The target is the DUF3048 C-terminal domain-containing protein of an unclassified Paenibacillus, possibly just one domain of it, and the binder is a 70-residue minibinder.

Target sequence: MPGYLFNNPDYIPADGEKAAEFSINYLLKSYKVDYKYDTKRQTYQRYVNDKPHLDLNNDNPVEAANVMVIGADHKVLDDVGRLQIDVELGGEALLFQRGQVTQGRWSREPGDVIRFVRDGKEELMYPGITHILVVPNAPSFSSHVVYGGADGTT

Starting design: EQRIRLPPLGPGVALETWPVDPDGDIINIFIVVPQNAEDADDVTVRVESDEDHTVEVERDDDGDYEVTIS

Backbone model:
């Protein structure tokens, strides 16, 4: 089963762009997702419509060590709303890890997982859970994600 | 009925996407492979919606997930 390569859990780049929290808007009115980084746990806590997202199986808050936001084309195939999402061609992506954000692209080989690439090199995941958030490219990829907290601003 | 093709996920990976729903009752799809998964078929799919739905997950010949929501 394919998977990710993992970083040294103690390694944090000194000059990475800070992003202690970020928000995803698939559509404006119906569904808002927020992640807030917890430095003690070294994970992002997930919120849906301003409420903590809880795991249905164990009542614990849903958290992730890595969150990858990828832009993929969404095509409505017919009048009844059947959807095709292109998860093969690659596109824009953001990777949130350890309170930092990396800008890059996603790519995928047939039969493989989606991988995050920056400057021609796959970025490593930190050990733990990874979330992949698939947003449309229309409106533009950057319109679906807002992040901050680099200097203490939220 | 909606059908969505999604890539394979590794152990400890969750994927979320927004399906277009002509009836407007499906908000989100969330797919999880647990960290202890040893089989790519060990996957859980959750749909957030105002109504109950049947969710089926299959793997195609290329190893991608085919998710059917009805």
């Amino acid at each position: 089963m394919p998977g990710y390569l993992f970083n040294n859990p103690d390694y944090i780049p000194a000059d990475g762009e800070k992003a202690a929290e970020f928000s995803i808007n698939y559509l404006l009115k119906s569904y808002k997702v927020d992640y807030k980084y917890d430095t003690k746990r070294q994970t992002y806590q997930r919120y849906v419509n301003d409420k903590p997202h809880l795991d249905l199986n164990n009542d614990n808050p849903v958290e992730a060590a890595n969150v990858m936001v990828i832009g993929a084309d969404h095509k409505v195939l017919d009048d009844v709303g059947r959807l095709q999402i292109d998860v093969e061609l690659g596109g824009e992506a953001l990777l949130f890890q350890r309170g930092q954000v990396t800008q890059g692209r996603w790519s995928r080989e047939p039969g493989d997982v989606i991988r995050f690439v920056r400057d021609g090199k796959e970025e490593l995941m930190y050990p733990g859970i990874t979330h992949i958030l698939v947003v449309p490219n229309a409106p533009s990829f950057s319109s679906h994600v807002v992040y901050g907290g680099a200097d203490g601003t939220t | 009925e909606q059908r969505i093709r999604l890539p394979p996920l590794g152990p400890g990976v969750a994927l979320e996407t927004w399906p277009v729903d002509p009836d407007g009752d499906i908000i989100n799809i969330f797919i999880v492979v647990p960290q202890n998964a040893e089989d790519a078929d060990d996957v859980t799919v959750r749909v957030e919606s105002d109504e109950d739905h049947t969710v089926e997950v299959e793997r195609d010949d290329d190893g991608d997930y085919e998710v059917t929501i009805s």

Every structure and binding outcome described here comes from a computer prediction, and none has been measured.

The starting design lays its second strand alongside a strand of the target. Binder Gly12, Ala14 and Glu16 make backbone hydrogen bonds along target Thr130, Ile132 and Val134. The Glu16 side chain also hydrogen-bonds to target Tyr26 and Tyr31 and forms a salt bridge with target Arg46. Just before this strand, binder Pro7 rests against target Val87, Arg108 and Ile114, while at its far end binder Trp18 meets target Tyr26, Leu27 and Tyr31.

Each design is built from and compared with the template, the best design so far. Mutations always refer to the binder.

## Design 1: W18E, V20F, A40V

W18E removes the tryptophan lying against target Tyr26, Leu27 and Tyr31. V20F enlarges a valine that touches target Val76 and Leu83, and A40V alters a loop residue that grazes target Met1. Predicted binding is about the same, so the template stays.

Glu18 keeps contact with target Tyr26 and Leu27 and hydrogen-bonds to the backbone of Leu27 and Leu28. Val40 settles against target Met1, but Phe20 finds no lasting partner. Gains and losses may cancel.

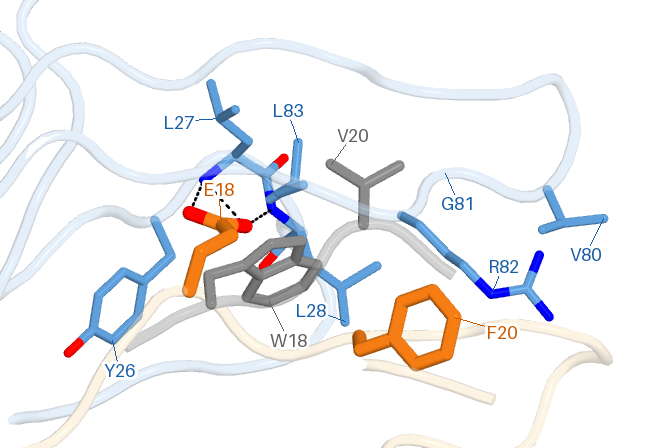
W18E and V20F near target Tyr26, Leu27, Leu28 and Leu83, with old side chains in gray, new ones in orange and target residues in blue. These views use one predicted model apiece and draw its polar contacts as dashes; the description keeps to bonds found in a majority of the models.

## Design 2: G12N, E16R, F30H

G12N and E16R change two residues that pair with the target strand, the second also bridging to target Arg46. F30H replaces a ring that leans on target Arg46 and His131. The design is predicted to bind far worse, and no reliable binding arrangement emerges.

Charge reversal is a plausible cause, since Arg16 would face another arginine, but the other mutations could contribute.

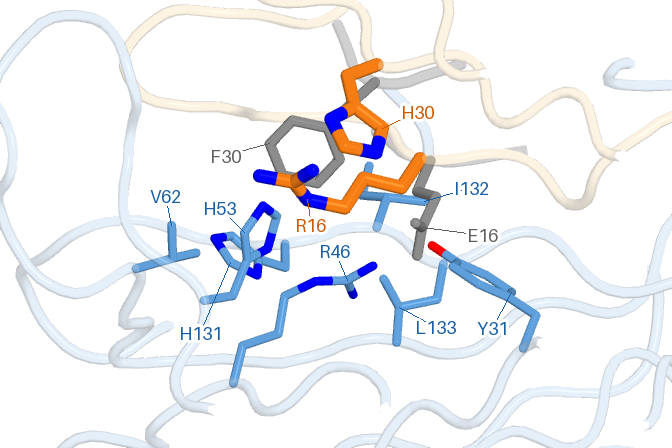
E16R and F30H beside target Tyr31, Arg46, His53 and His131.

## Design 3: Q2N, A14S, Q35F

Binder Gln2 only brushes target Gly81, Ala14 pairs with the target backbone beside His131, and Gln35 touches target Ile129. Together, Q2N, A14S and Q35F are predicted to be highly damaging, leaving the binder's placement uncertain.

Serine may be too polar for the middle of the paired strand, or phenylalanine too bulky near target Ile129. This design cannot separate the possibilities.

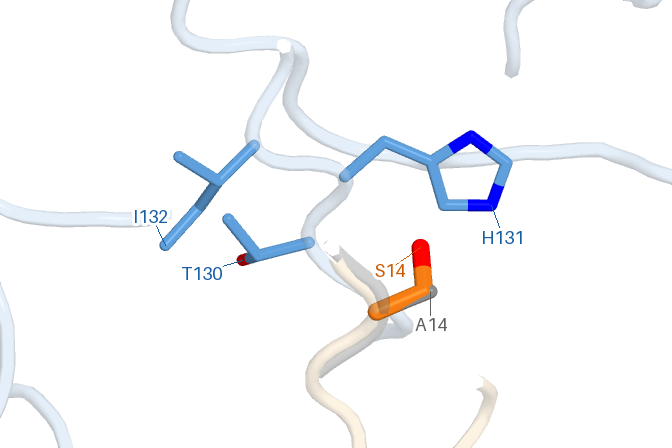
A14S next to target Thr130, His131 and Ile132.

## Design 4: P8R

Binder Pro8 sits in a loop against target Gly111 and Asp112. P8R is predicted to be tolerated, with no real gain, and is not kept.

Arg8 touches target Pro2 and hydrogen-bonds to the backbone of Gly111. Elsewhere, binder Arg5 forms a salt bridge with target Glu88 but nears the like-charged Arg108, and some nonpolar contacts fade. The result looks like an even trade.

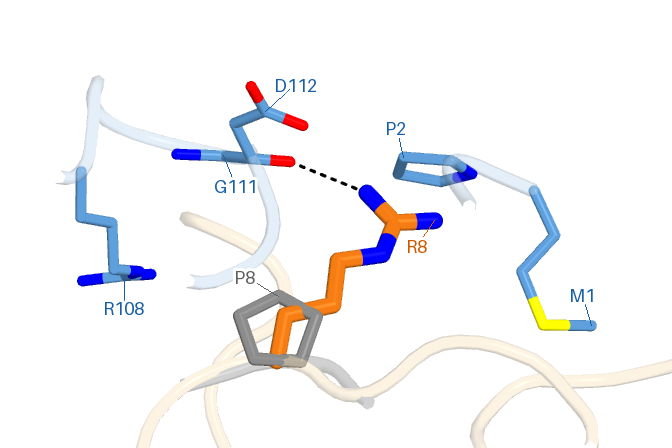
P8R among target Met1, Pro2, Gly111 and Asp112.

## Design 5: E16D, A37L, A40V

E16D shortens the acid that reaches target Tyr26, Tyr31 and Arg46. A37L and A40V enlarge loop alanines, the first free of the target and the second just reaching Met1. Predicted binding is far worse, with no dependable model of the complex.

A40V also appears in design 1 without evident harm, so suspicion falls on the other two. Aspartate keeps the charge but may be too short to reach all of the glutamate's partners.

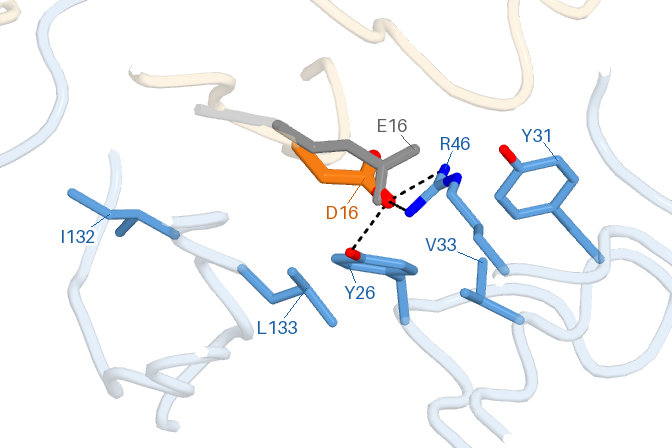
E16D facing target Tyr26, Tyr31 and Arg46.

## Design 6: L15E

Binder Leu15 lies against target Ile132 and Val134. With L15E, the binder is predicted to bind worse and to sit differently.

Glu15 now touches target Ile85 and Val134 and makes a backbone hydrogen bond to Val134, previously the partner of binder Glu16. Burying a charge in this hydrophobic patch is probably costly enough to shift the strand pairing.

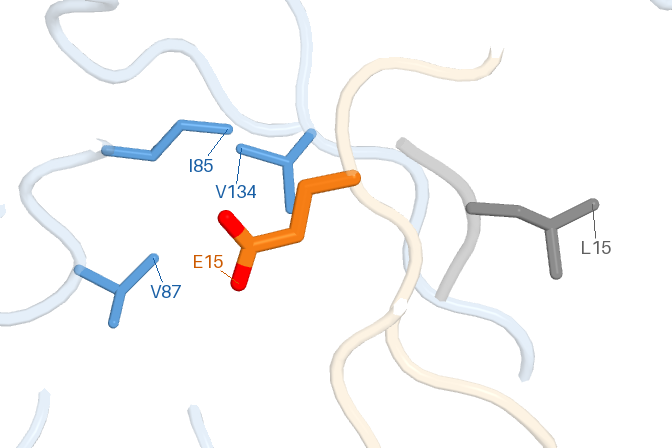
L15E near target Ile85, Val87 and Val134, with the old binder laid onto the new pose.

## Design 7: W18L

W18L puts a smaller hydrophobic residue where the tryptophan meets target Tyr26, Leu27 and Tyr31. The prediction is essentially unchanged, and the template stands.

Leu18 retains only target Tyr26, which suggests that the large ring's extra contacts add little in this template.

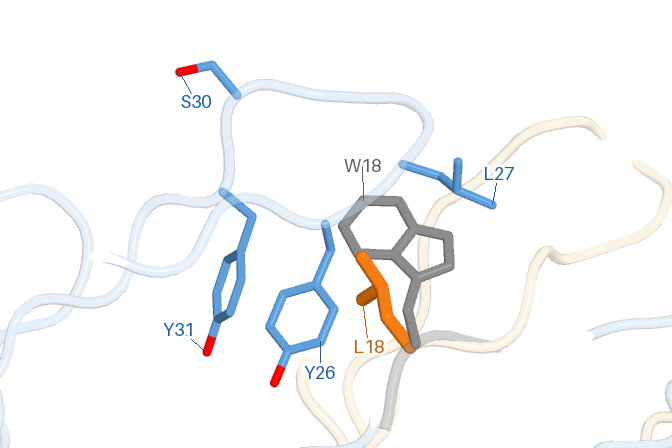
W18L beside target Tyr26, Leu27 and Tyr31.

## Design 8: G10L

Binder Gly10, in the loop leading into the paired strand, makes only glancing contact with target Pro2 and Val113. G10L is predicted to be advantageous, and this design becomes the template.

Leu10 nestles against target Gly3, Tyr4 and Val113. It probably covers nonpolar surface that glycine leaves open, outweighing the loss of contact between binder Pro11 and target Met1, and between binder Val13 and target Tyr4.

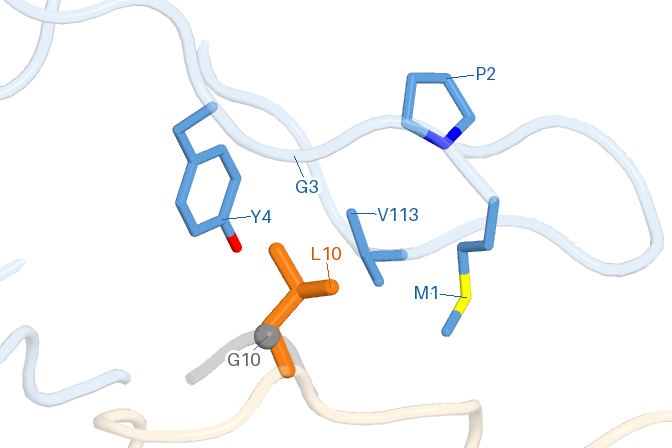
G10L among target Gly3, Tyr4 and Val113.

## Design 9: W18E, R46Q, E48V

In the new template, binder Trp18 touches target Tyr26, Leu27, His74, Val135 and Pro136. Binder Arg46 hydrogen-bonds to target His53 and lies against Leu56, while binder Glu48 touches target Tyr31. The combination of W18E, R46Q and E48V is predicted to bind worse and is dropped.

Glu18 again finds the backbone of target Leu27 and Leu28. Gln46 keeps the bond to target His53 but loses Leu56, and Val48 hardly reaches target Tyr31. Shortening these fourth-strand side chains may be the cost, though neither is tested alone.

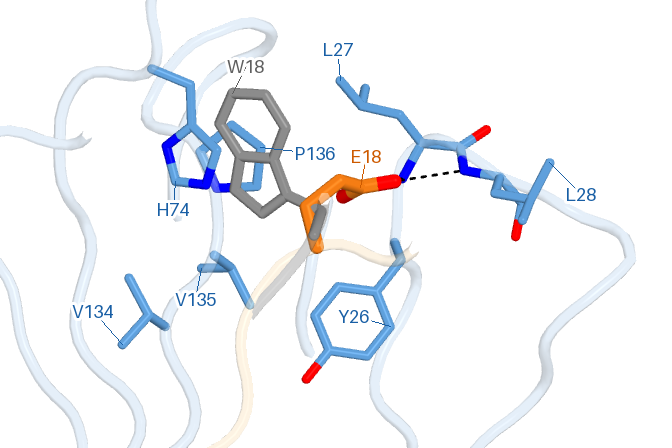
W18E near target Tyr26, Leu27, Leu28 and His74.

## Design 10: W18E, P19V, F30W

W18E replaces the same tryptophan, and P19V changes its neighbor, which skims target Leu27. F30W enlarges the ring resting on target Arg46, His53 and His131. This design is predicted to bind better and takes over as the template, carrying G10L with it.

Glu18 hydrogen-bonds to the backbone of target Leu27 and Leu28, and its own backbone bonds to target His74. Trp30 keeps the phenylalanine's partners and adds target Val62, while Val19 has only faint contacts. Fuller packing at position 30 and polar anchoring at 18 could both help, but the credit belongs to the set.

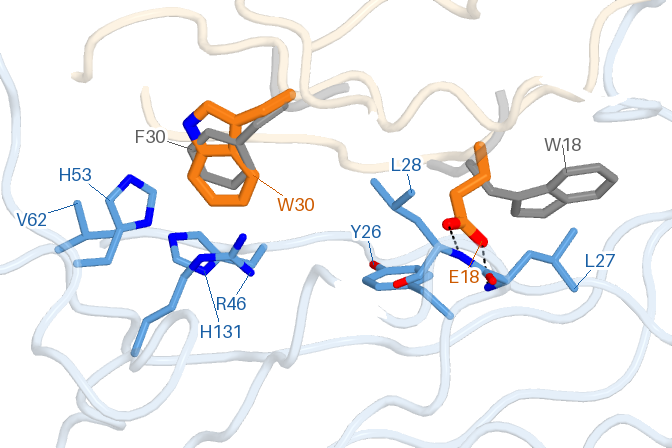
W18E and F30W with target Tyr26, Leu27, Leu28, Arg46, His53, Val62 and His131.

## Design 11: L15M

L15M puts a more flexible side chain in place of the leucine on target Ile132 and Val134. It is predicted to be tolerated without improving anything, so leucine stays.

Met15 holds target Val134 but not Ile132. Set beside L15E, this suggests that hydrophobic character matters more here than exact shape.

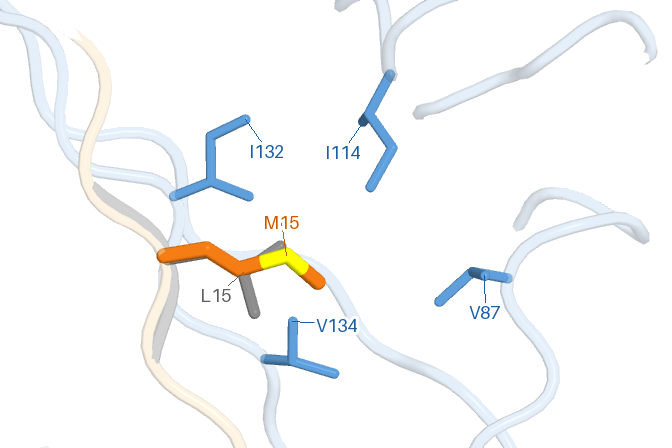
L15M near target Val87, Ile114, Ile132 and Val134.

## Design 12: P8L, L9F, S49A

P8L replaces the proline now touching target Met1 and Asp112. L9F changes a residue in light contact with target Met1 and Val113, and S49A one that grazes target Leu28. The predicted effect is severely damaging.

Phe9 reaches target Pro2, Gly111 and Asp112, while Leu8 and Ala49 make no stable contact, and binder Leu10 loses target Met1. The loop may be rearranging around the new ring. Since P8R is tolerated earlier, losing the proline is not a sufficient explanation.

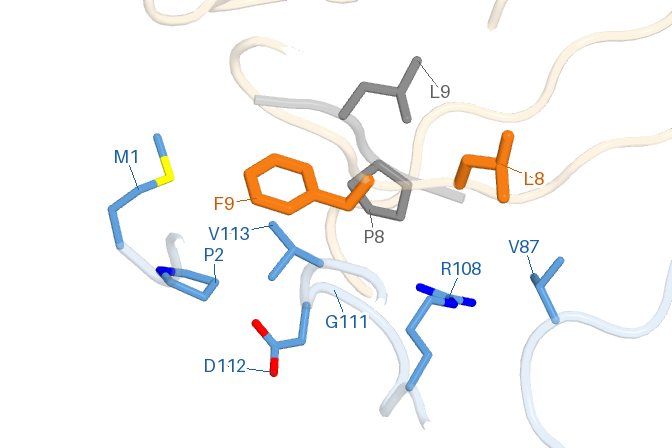
P8L and L9F near target Met1, Pro2, Gly111, Asp112 and Val113.

## Design 13: R5K

Binder Arg5, on the first strand, only skims target Gln84. R5K makes no appreciable difference to predicted binding and is not adopted.

Lys5 has no persistent target contact, as might be expected of a charge-preserving swap at the edge of the interface.

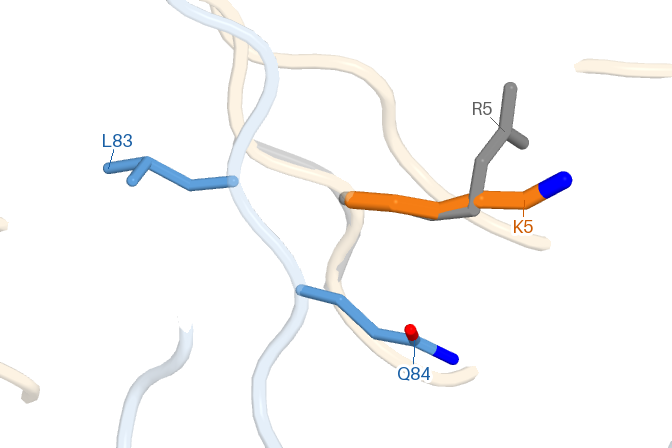
R5K beside target Leu83 and Gln84.

## Design 14: E18L

Binder Glu18 touches target Tyr26 and Leu27 and hydrogen-bonds with Leu27, Leu28 and His74. With E18L, the design is predicted to bind much worse.

Leu18 lies against target Tyr26, Leu27 and Tyr31 but makes none of those bonds, and binder Glu16 loses its packing against target Tyr31. Leucine is tolerated here in design 7, so context seems to matter: with Val19 and Trp30 present, the binder may depend on the glutamate to hold the end of the strand.

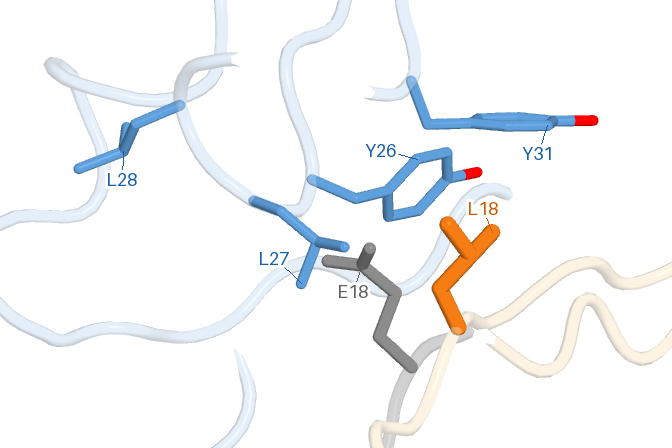
E18L against target Tyr26, Leu27, Leu28 and Tyr31.

## Design 15: H53S

Binder His53 is a loop residue with no regular contact with the target. H53S is predicted to be very damaging.

Ser53 is equally out of reach of the target, although binder Glu48 loses target Leu28 and Tyr31. The contacts do not explain so large a drop, and an effect on the binder's own fold is only a guess.

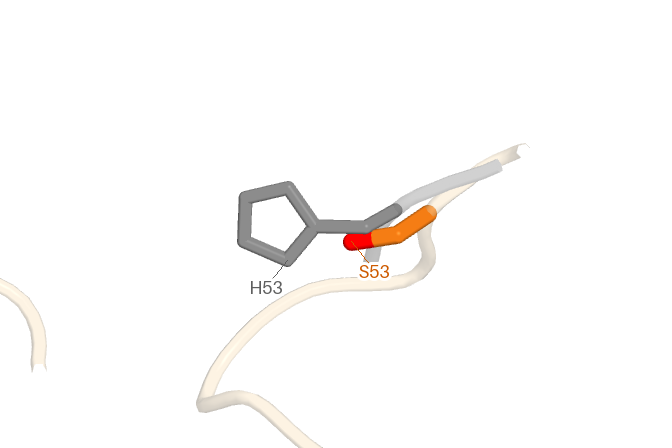
H53S, with the old binder laid onto the new pose and no target residue close enough to be drawn.

## Design 16: G12V

Binder Gly12 begins the strand pairing with a backbone hydrogen bond to target Thr130. G12V is predicted to make binding far worse.

Val12 touches target Ile129, but the bond to Thr130 disappears. Binder Pro7 also loses target Val87, and Pro8 loses target Met1 and Asp112. This junction probably needs the small size or backbone freedom of glycine, which would also fit the result of design 2 with G12N.

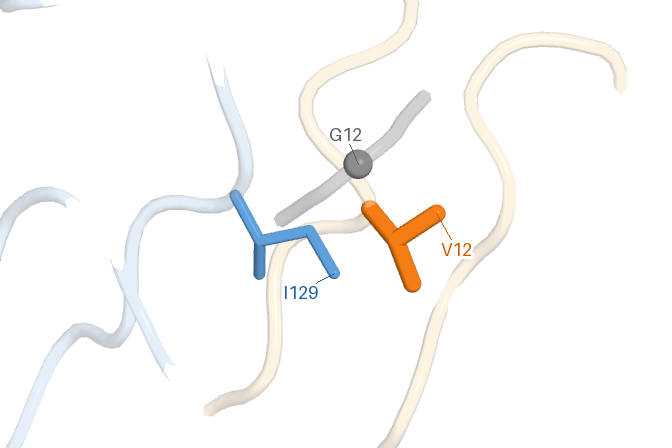
G12V next to target Ile129.

## Design 17: I4W

Binder Ile4, on the first strand, has slight contact with target Leu83. The I4W design is predicted to bind worse, leaving the template in place.

Trp4 rests on target Gln84, and binder Val20 regains target Leu83. These added contacts do not account for the loss, though the bulky ring may fit poorly within the binder.

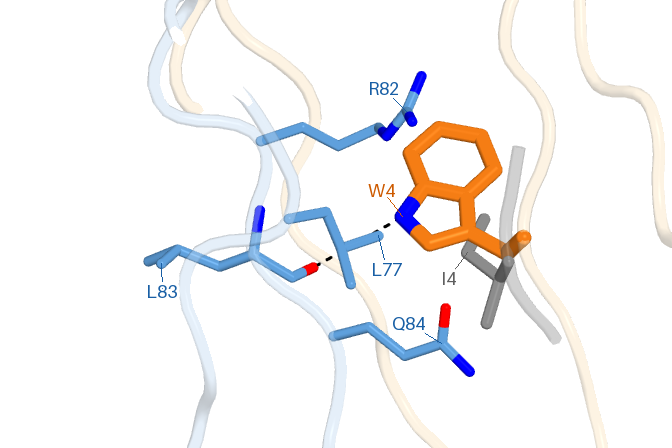
I4W near target Leu77, Arg82, Leu83 and Gln84.

## What the predictions favor

The best design overall is design 10, which carries G10L, W18E, P19V and F30W. It is predicted to bind far better than the starting design, with a confidently modelled interface.

Final design: EQRIRLPPLLPGVALETEVVDPDGDIINIWIVVPQNAEDADDVTVRVESDEDHTVEVERDDDGDYEVTIS

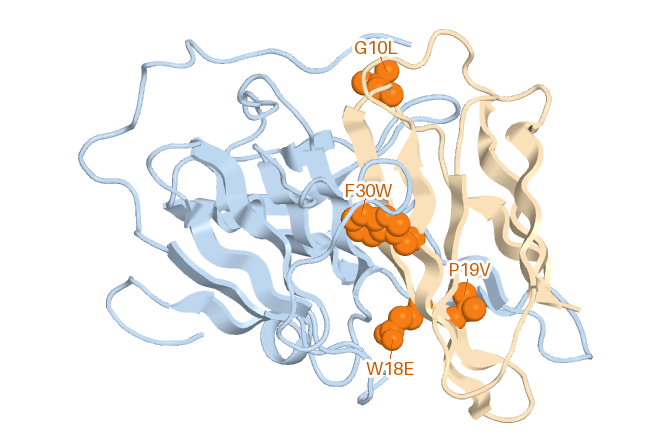
The whole final complex, with the target in pale blue, the binder in pale orange and the side chains that differ from the start as orange spheres.

The predictions favor a binder whose residues 12 to 16 pair with the target strand from Thr130 to Val134. Along it they favor glycine at 12, a hydrophobic leucine or methionine at 15, and glutamate at 16 to reach target Tyr26, Tyr31 and Arg46. Alanine at 14 is the cautious choice, although positions 14 and 16 are only ever changed alongside others.

Around that strand, they favor leucine at binder position 10 to cover target Tyr4 and Val113. Glutamate at 18, bonding to the backbone of target Leu27 and Leu28, is favored in company with Val19 and a tryptophan at 30 that spans target Arg46, His53, Val62 and His131.

They argue against a branched side chain at binder position 12, an acid at 15, tryptophan at 4 and, in the final setting, leucine at 18. Reversing or shortening Glu16 looks risky, as does remodelling positions 8 and 9 together. They also favor keeping the binder's His53, even though it makes no steady contact with the target.